The target is the halobacterial output domain-containing protein from Halostagnicola.

Target sequence: MVSPDDSAGSPSSHVVTVDGRQPSEAIISAIATLSGTDAASLPPLYDVIDPEALDSLYEHVRERNGGDSSAYQIVFPYEGYEVCVEFDGRIRLETS

Starting nanobody, numbered sequentially along the chain: QVQLVESGGGSVQAGGSLRLSCAASGTTDNIIIYGWFRQAPGKEREGVAALLPLLDRKYYADSVKGRFTVSLDNAKNTVYLQMNSLKPEDTALYYCAATRSLAANMLSESFFAYWGQGTQVTVSA

Here is the predicted structure of the unmutated complex.
């Protein structure tokens, strides 16, 4: 029996947690790891999204909602991934 | 589903002012950015102004900076574009737009998912 809805741990989909970091830091770290490169070698995140705006929005929403932030997510392409920042503390990375 | 309805367009002489309104309805709670775009005849649609309400941040095209102001009335769920010192070059069909996403350039139409039908602004010399 094969389930079509397994989103975590699949070969083309990865989920990481922010874990008290800022989302911009978590994105860079995760993609550097998946790509086998140093974070400093990745193209600047600000080429595709404003990282300060992302981090500030994430903090603002989580503070106001007391941790109930599931209504918000930000999706953008970066380095061959579709990056989905879920404001419950998860970042989903899918290869395109 | 988000619906956007623009109003307030019209004809005005150069140097005049207009205020455009955009009434937003539907599932608007998680809209991240509202934007105003315009399209002159024979030209591509271009970003004019954008508002990130949660952070109270506003973005403007260089061509309108200092003359146009974007704002939101949360109680009415209505976005405004105040246009002062209007020039004939401001003549265009003006669109309200919205997105649940965030971009490097807040004036890039490719990141906007919801669009109004537009309201015409005509500025006479």
């Amino acid at each position: 029996m094969v389930s079509p809805d397994d989103s975590a741990g699949s070969p083309s989909s990865h989920v990481v947690t922010v874990d008290g970091r800022q989302p911009s830091e978590a994105i860079i770290s995760a993609i550097a790891t998946l790509s086998g490169t140093d974070a400093a070698s990745l193209p600047p995140l600000y080429d595709v999204i404003d990282p300060e705006a992302l981090d500030s929005l994430y903090e603002h929403v989580r503070e106001r909602n007391g941790g109930d932030s599931s209504a918000y997510q930000i999706v953008f392409p970066y380095e061959g991934y579709e990056v989905c920042v879920e404001f419950d503390g998860r970042i989903r990375l899918e290869t395109s | 589903q988000v619906q956007l309805v623009e109003s307030g367009g019209g004809s005005v002489q150069a140097g005049g002012s207009l205020r455009l309104s955009c009434a937003a309805s539907g599932t608007t709670d998680n809209i991240i950015i509202y934007g105003w775009f315009r399209q002159a005849p024979g030209k591509e649609r271009e970003g004019v102004a954008a508002l990130l309400p949660l952070l109270d941040r506003k973005y403007y095209a260089d061509s309108v900076k200092g003359r146009f102001t974007v704002s939101l009335d949360n109680a009415k769920n209505t976005v405004y574009l105040q246009m002062n010192s209007l020039k004939p070059e401001d003549t265009a069909l003006y669109y309200c737009a919205a997105t649940r996403s965030l971009a490097a350039n807040m004036l890039s139409e490719s990141f906007f998912a919801y669009w109004g039908q537009g309201t015409q602004v005509t500025v006479s010399a």

Every structure and outcome here comes from a computer prediction, and nothing has been measured in a lab.

Given I32S in the binder's CDR1, the model expects much weaker binding than for the starting design, our first baseline. I32 packs against the target's L57 and Y72, whereas serine only grazes the target's I74. A small polar side chain probably leaves this hydrophobic patch poorly covered.

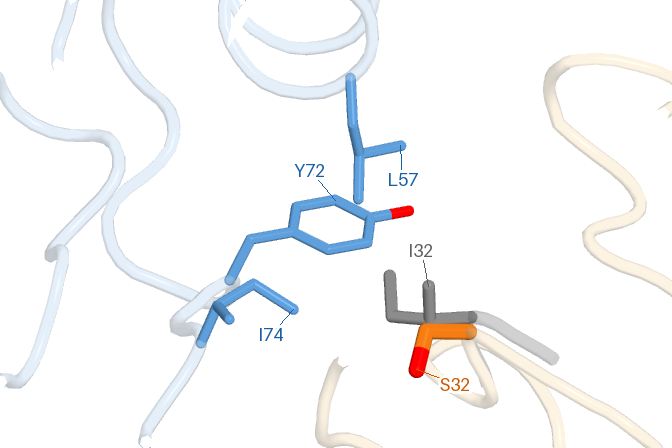
Binder edit I32S near the target's L57, Y72 and I74, with the old side chain gray, the new one orange and target residues blue. These views use one predicted model apiece and draw its polar contacts as dashes; only those that persist from model to model count as bonds in the text.

With D29E+L54P+L55D in place, the target is predicted to be engaged far worse than by the baseline. The binder's D29 makes a backbone hydrogen bond to the target's Y72, and its CDR2 leucines, L54 and L55, both rest on the target's L57 and H60. The variant cannot be placed reliably. Proline restricts the backbone and aspartate is costly to bury, but the edits cannot be judged separately.

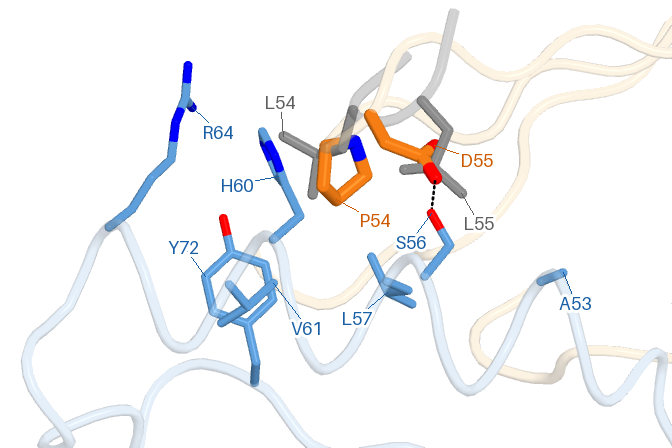
Binder edits L54P+L55D beside the target's S56, L57, H60 and Y72.

The I32S+L55V variant is predicted to bind much less tightly than the baseline. The binder's L55 normally lies across the target's S56, L57 and H60, and here no dependable binding mode emerges. Since I32S is damaging alone, we learn little about the shorter valine.

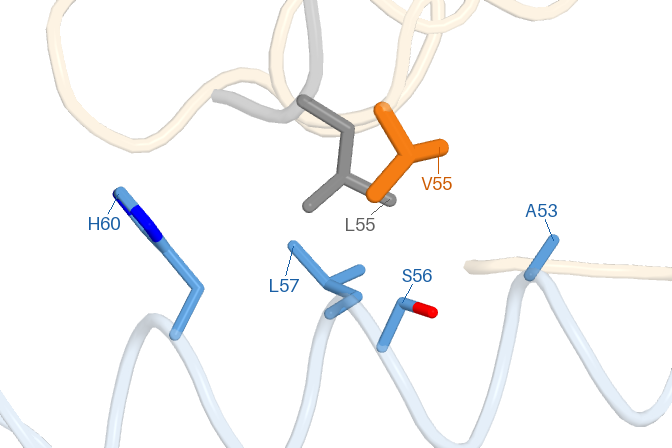
Binder edit L55V beside the target's A53, S56, L57 and H60.

L54G makes for a far worse binder in the prediction. The binder's L54 packs against the target's L57, H60 and Y72, and with glycine the complex becomes uncertain. Removing the side chain likely sacrifices that packing and loosens CDR2.

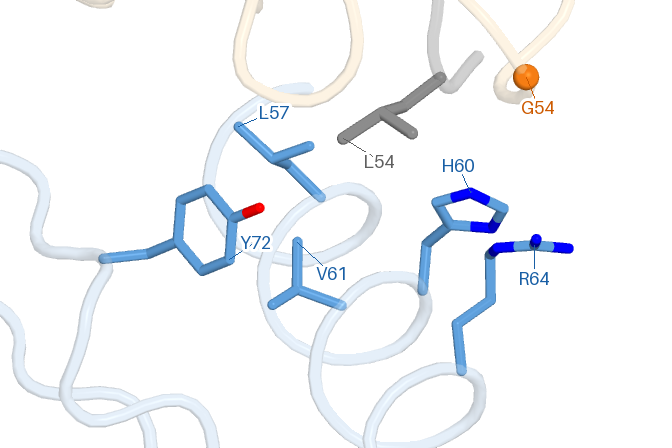
Binder edit L54G facing the target's L57, H60, V61, R64 and Y72.

Given L54E+A103G, the model expects improved binding. The binder's E54 keeps leucine's packing on the target's L57 and H60 and extends it to V61. It also forms a salt bridge with R64, a hydrogen bond to Y72 and a backbone hydrogen bond to H60. Glutamate seems to suit this spot because its carbon stem can pack while its charged tip reaches polar partners.

In CDR3, A103 only skims the target's V48, I49 and D50. G103 makes a backbone-to-backbone hydrogen bond with D50, perhaps because glycine allows a closer approach, and the binder's M106 now packs on D50 too. Either edit could account for the gain, and both enter the new baseline.

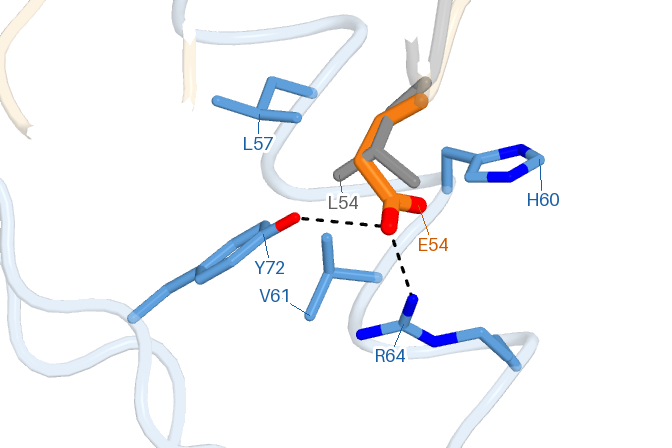
Binder edit L54E among the target's L57, H60, V61, R64 and Y72.

With S101F+A104P in CDR3, predicted engagement is worse than the baseline's. F101 packs on the target's V75, which serine by now hardly reaches, and P104 adds the target's D47 to alanine's contacts with V48 and I49. However, the binder's G103 loses its backbone bond to D50. Proline may distort the loop, and the extra packing apparently does not compensate.

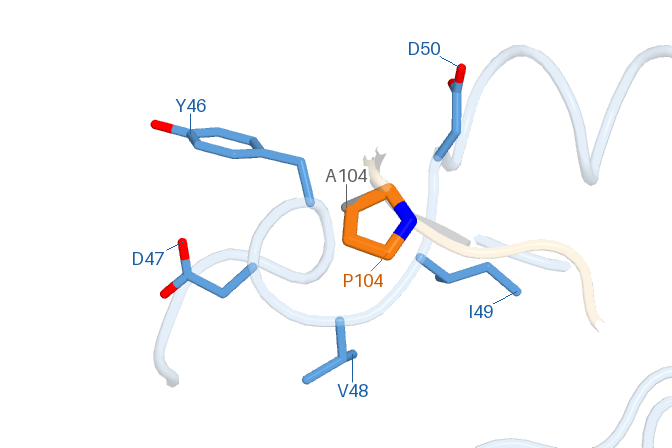
Binder edit A104P beside the target's stretch from Y46 to D50.

The E54T+L102F+G103I variant is expected to bind far less tightly than the baseline. The binder's L102 sits among the target's I49, A53, L54 and I74, where phenylalanine may be too large. Threonine cannot replace the binder's E54 in a salt bridge, and isoleucine could crowd G103's approach to the target's D50. These remain guesses, since the model finds no convincing arrangement.

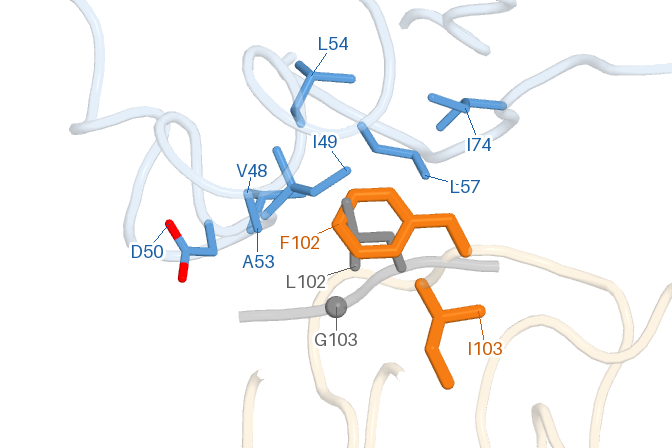
Binder edits L102F+G103I near the target's I49, D50, A53, L54 and I74.

Against the target, N30E+E54R+R100N makes for a much worse predicted binder. In the baseline, the binder's N30 packs on the target's Y72, and its R100 brushes Q73 and I74. The variant's placement is unresolved. Charge reversal at binder position 54 is a natural suspect, because arginine would face the target's R64, though it is not tested alone.

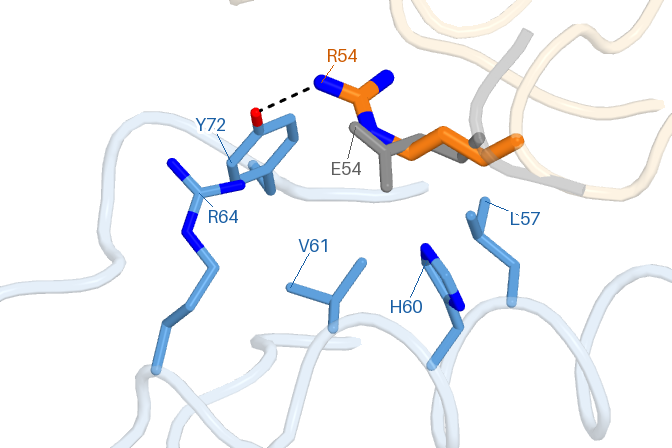
Binder edit E54R facing the target's H60, R64 and Y72.

Given I32S, this time on the baseline carrying L54E+A103G, the model expects sharply diminished binding. The binder's I32 here packs against the target's L57 and I74, and serine leaves the complex without a reliable geometry. The added polar contacts elsewhere apparently cannot cover for this hydrophobic one.

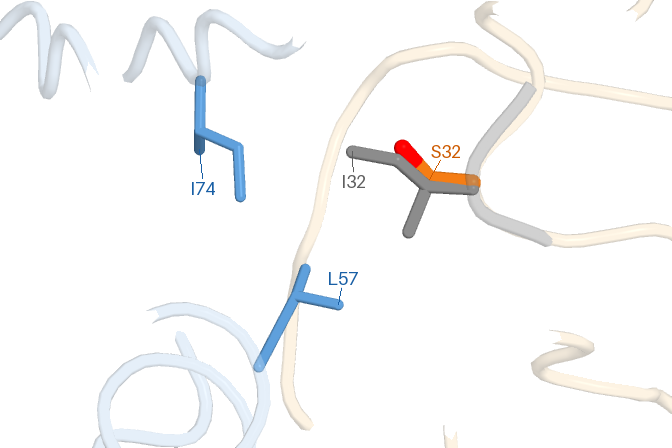
Binder edit I32S, laid onto the baseline pose, near the target's L57 and I74.

With I32L in place, the target is predicted to be engaged far worse than by the baseline. Leucine keeps the packing on the target's L57 and I74 and adds Y72, so the contacts do not explain the drop. Isoleucine branches nearer the backbone, and that shape may matter for the fit or for the conformation of CDR1.

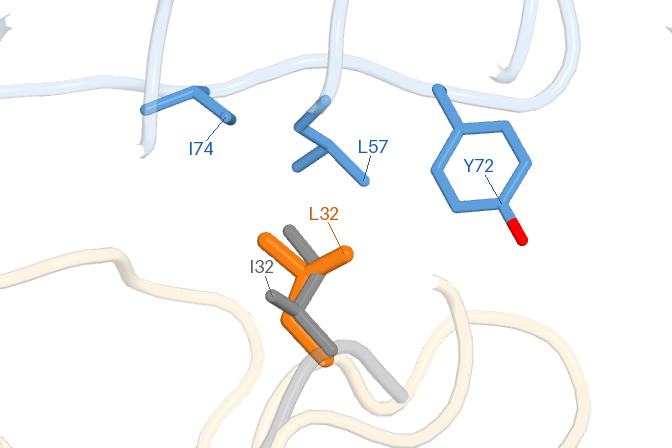
Binder edit I32L against the target's L57, Y72 and I74.

The L55F variant is predicted to bind much less tightly than the baseline. The binder's L55 lies against the target helix at S56, L57 and H60, while phenylalanine yields no trustworthy complex. Both are hydrophobic, so the ring's bulk and flat shape are the likelier problem.

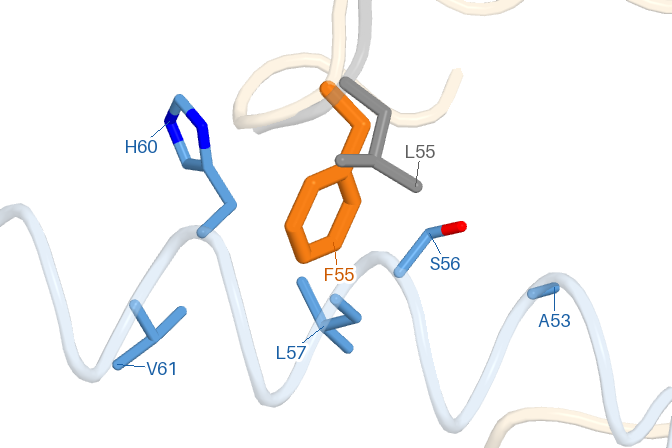
Binder edit L55F, laid onto the baseline pose, beside the target's S56, L57 and H60.

I32M+L102V makes for a far worse binder in the model. The binder's I32 and L102 both pack on the target's I74, with I32 also covering L57, and L102 covering I49, A53 and L54. The variant has no well-defined placement. Flexible methionine and shorter valine may each fit this surface less snugly.

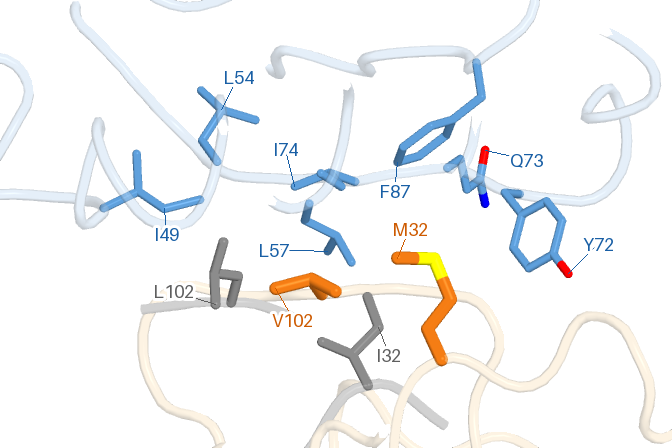
Binder edits I32M+L102V near the target's I49, L54, L57 and I74.

Given E54P, the model expects greatly diminished binding. Proline retains only the packing on the target's L57, giving up H60, V61, the Y72 hydrogen bond and the R64 salt bridge. The binder's M106 also loses contact with the target's D50. Together with L54G, this suggests that binder position 54 needs a side chain with some reach.

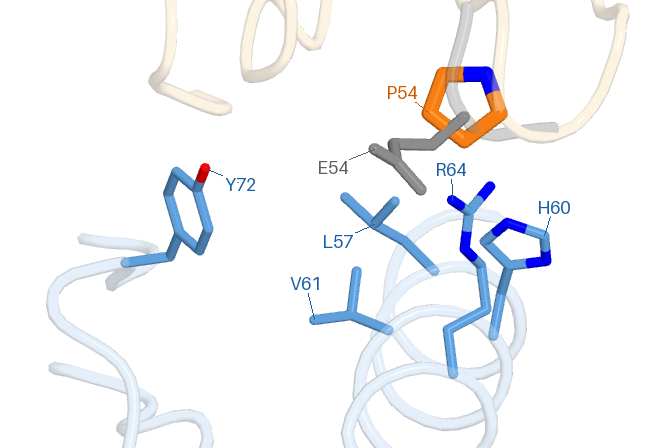
Binder edit E54P facing the target's L57, H60, V61, R64 and Y72.

With D29V+R57Y in place, predicted engagement falls far below the baseline's. The binder's D29 now only grazes the target's Y72, but its R57, in CDR2, forms a salt bridge with E52 and a hydrogen bond to S56. The variant cannot be positioned with confidence. Losing the charge pair is a plausible cause, although D29V may contribute.

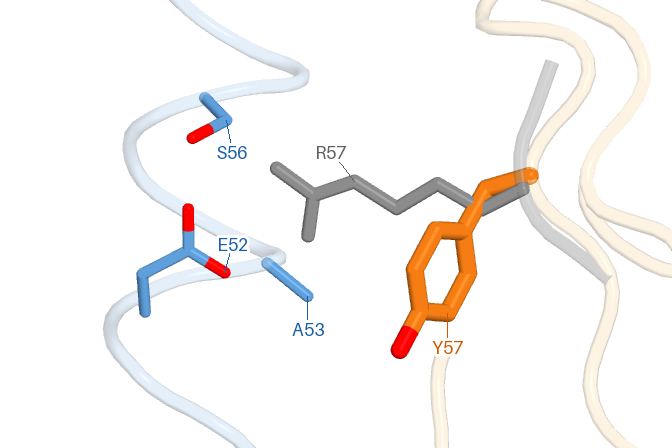
Binder edit R57Y, laid onto the baseline pose, near the target's E52, A53 and S56.

The S101N variant is predicted to bind more tightly than the baseline. The binder's S101 hydrogen-bonds to the backbone of the target's V75 in the starting design, but scarcely reaches it in the baseline. Asparagine restores that bond, probably because its longer side chain spans the gap to the strand. S101N joins the baseline.

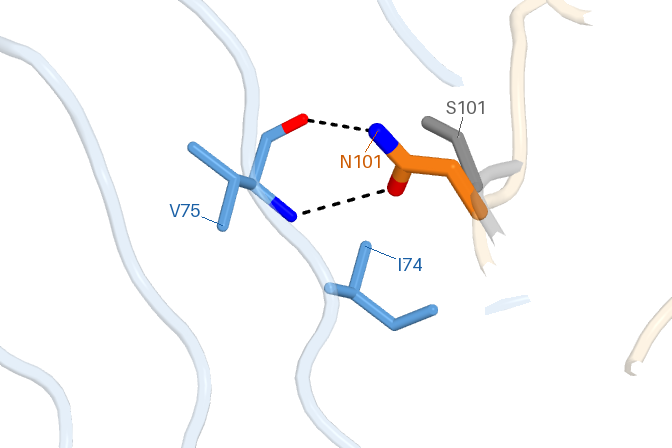
Binder edit S101N beside the target's I74 and V75.

D29N+I31L+R57Y makes for a much worse predicted binder. The binder's D29 and I31 make only glancing contact with the target's Y72, whereas its R57 pairs with E52. Again no reliable complex forms. R57Y recurring with different companions strengthens the suspicion that arginine matters, without isolating it.

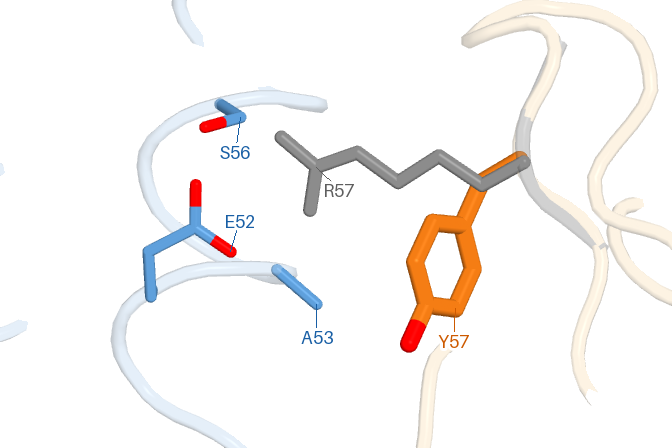
Binder edit R57Y, laid onto the baseline pose, with the target's E52, A53 and S56.

Given I32E+L55Q+R100T, the model expects far weaker binding. The binder's I32 now packs on the target's L57, Y72 and I74, its L55 lies on the helix, and its R100 is peripheral. The variant's position is uncertain. Putting charged and polar groups in place of the hydrophobic side chains around the target's L57 is probably costly.

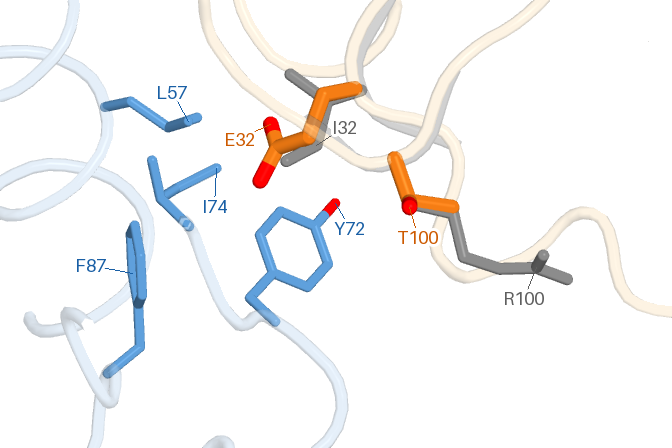
Binder edits I32E+R100T, laid onto the baseline pose, near the target's L57, Y72, I74 and F87.

With R57Y+A104S+M106V in place, the target is predicted to be engaged much worse than by the baseline. The binder's A104 packs on the target's V48 and I49, and its M106 on D50, but the variant gives no credible pose to compare. Because R57Y again removes the salt bridge to the target's E52, we cannot tell whether the CDR3 edits are tolerated.

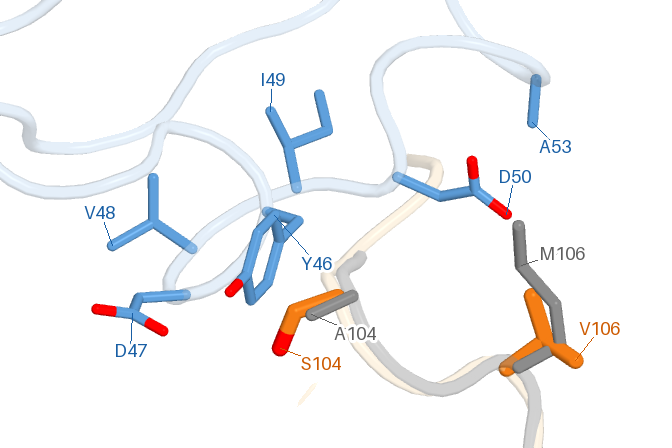
Binder edits A104S+M106V, laid onto the baseline pose, near the target's V48, I49 and D50.

The L52I+T99A+F111L variant is predicted to bind more tightly than the baseline. Beforehand, the binder's L52 in CDR2 grazes the target's L57, its F111 in CDR3 grazes V48, and its T99 makes no lasting contact. None of the replacements touches the target consistently. Elsewhere, the binder's L102 gains packing on the target's L57, while its R57 loses the hydrogen bond to S56. The benefit may be indirect, through how the loops sit, and no single edit can be credited. All three are kept.

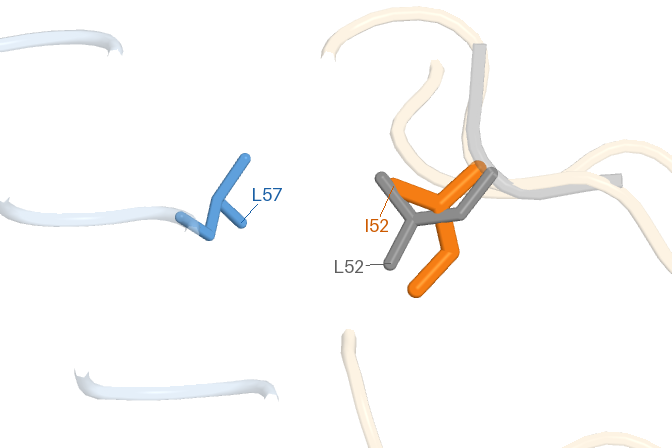
Binder edit L52I near the target's L57.

The best design overall therefore carries L52I+L54E+T99A+S101N+A103G+F111L. It is predicted to bind far better than the starting nanobody, and its interface is modelled with confidence.

Final sequence: QVQLVESGGGSVQAGGSLRLSCAASGTTDNIIIYGWFRQAPGKEREGVAALIPELDRKYYADSVKGRFTVSLDNAKNTVYLQMNSLKPEDTALYYCAAARNLGANMLSESLFAYWGQGTQVTVSA

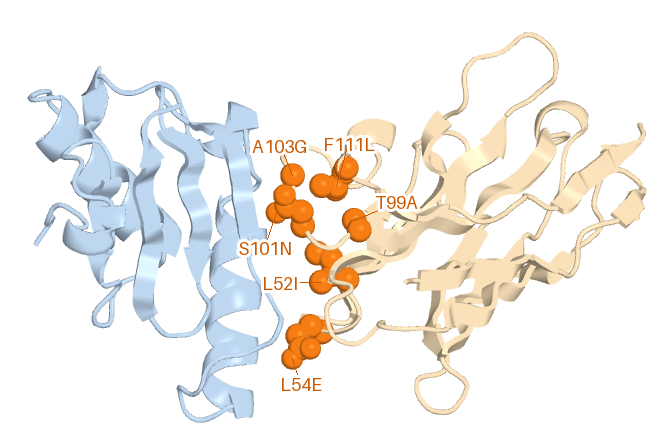
The whole final complex, with the target pale blue, the binder pale orange and side chains that differ from the start as orange spheres.

The predictions favor a binder that covers the target's hydrophobic surface around L57 and I74 with closely fitting aliphatic side chains. That means isoleucine at binder position 32 and leucine at 55, where even hydrophobic substitutes fare badly. Leucine at 102 completes the cover, though it is only ever changed alongside other positions.

Around this center, the predictions favor complementary polar groups on the binder: glutamate at 54 for the target's R64, H60 and Y72, arginine at 57 for E52, and asparagine at 101 for the V75 backbone. Small residues, glycine at 103 and alanine at 104, appear to let CDR3 hydrogen-bond to the backbone of the target's D50 and V48.

The predictions argue against serine or leucine at binder position 32, glycine or proline at 54, and phenylalanine at 55. With less certainty, since the evidence comes from combined edits, they also discourage a positive charge facing the target's R64, removal of the binder's R57, and bulky or rigid residues at binder positions 102 to 104.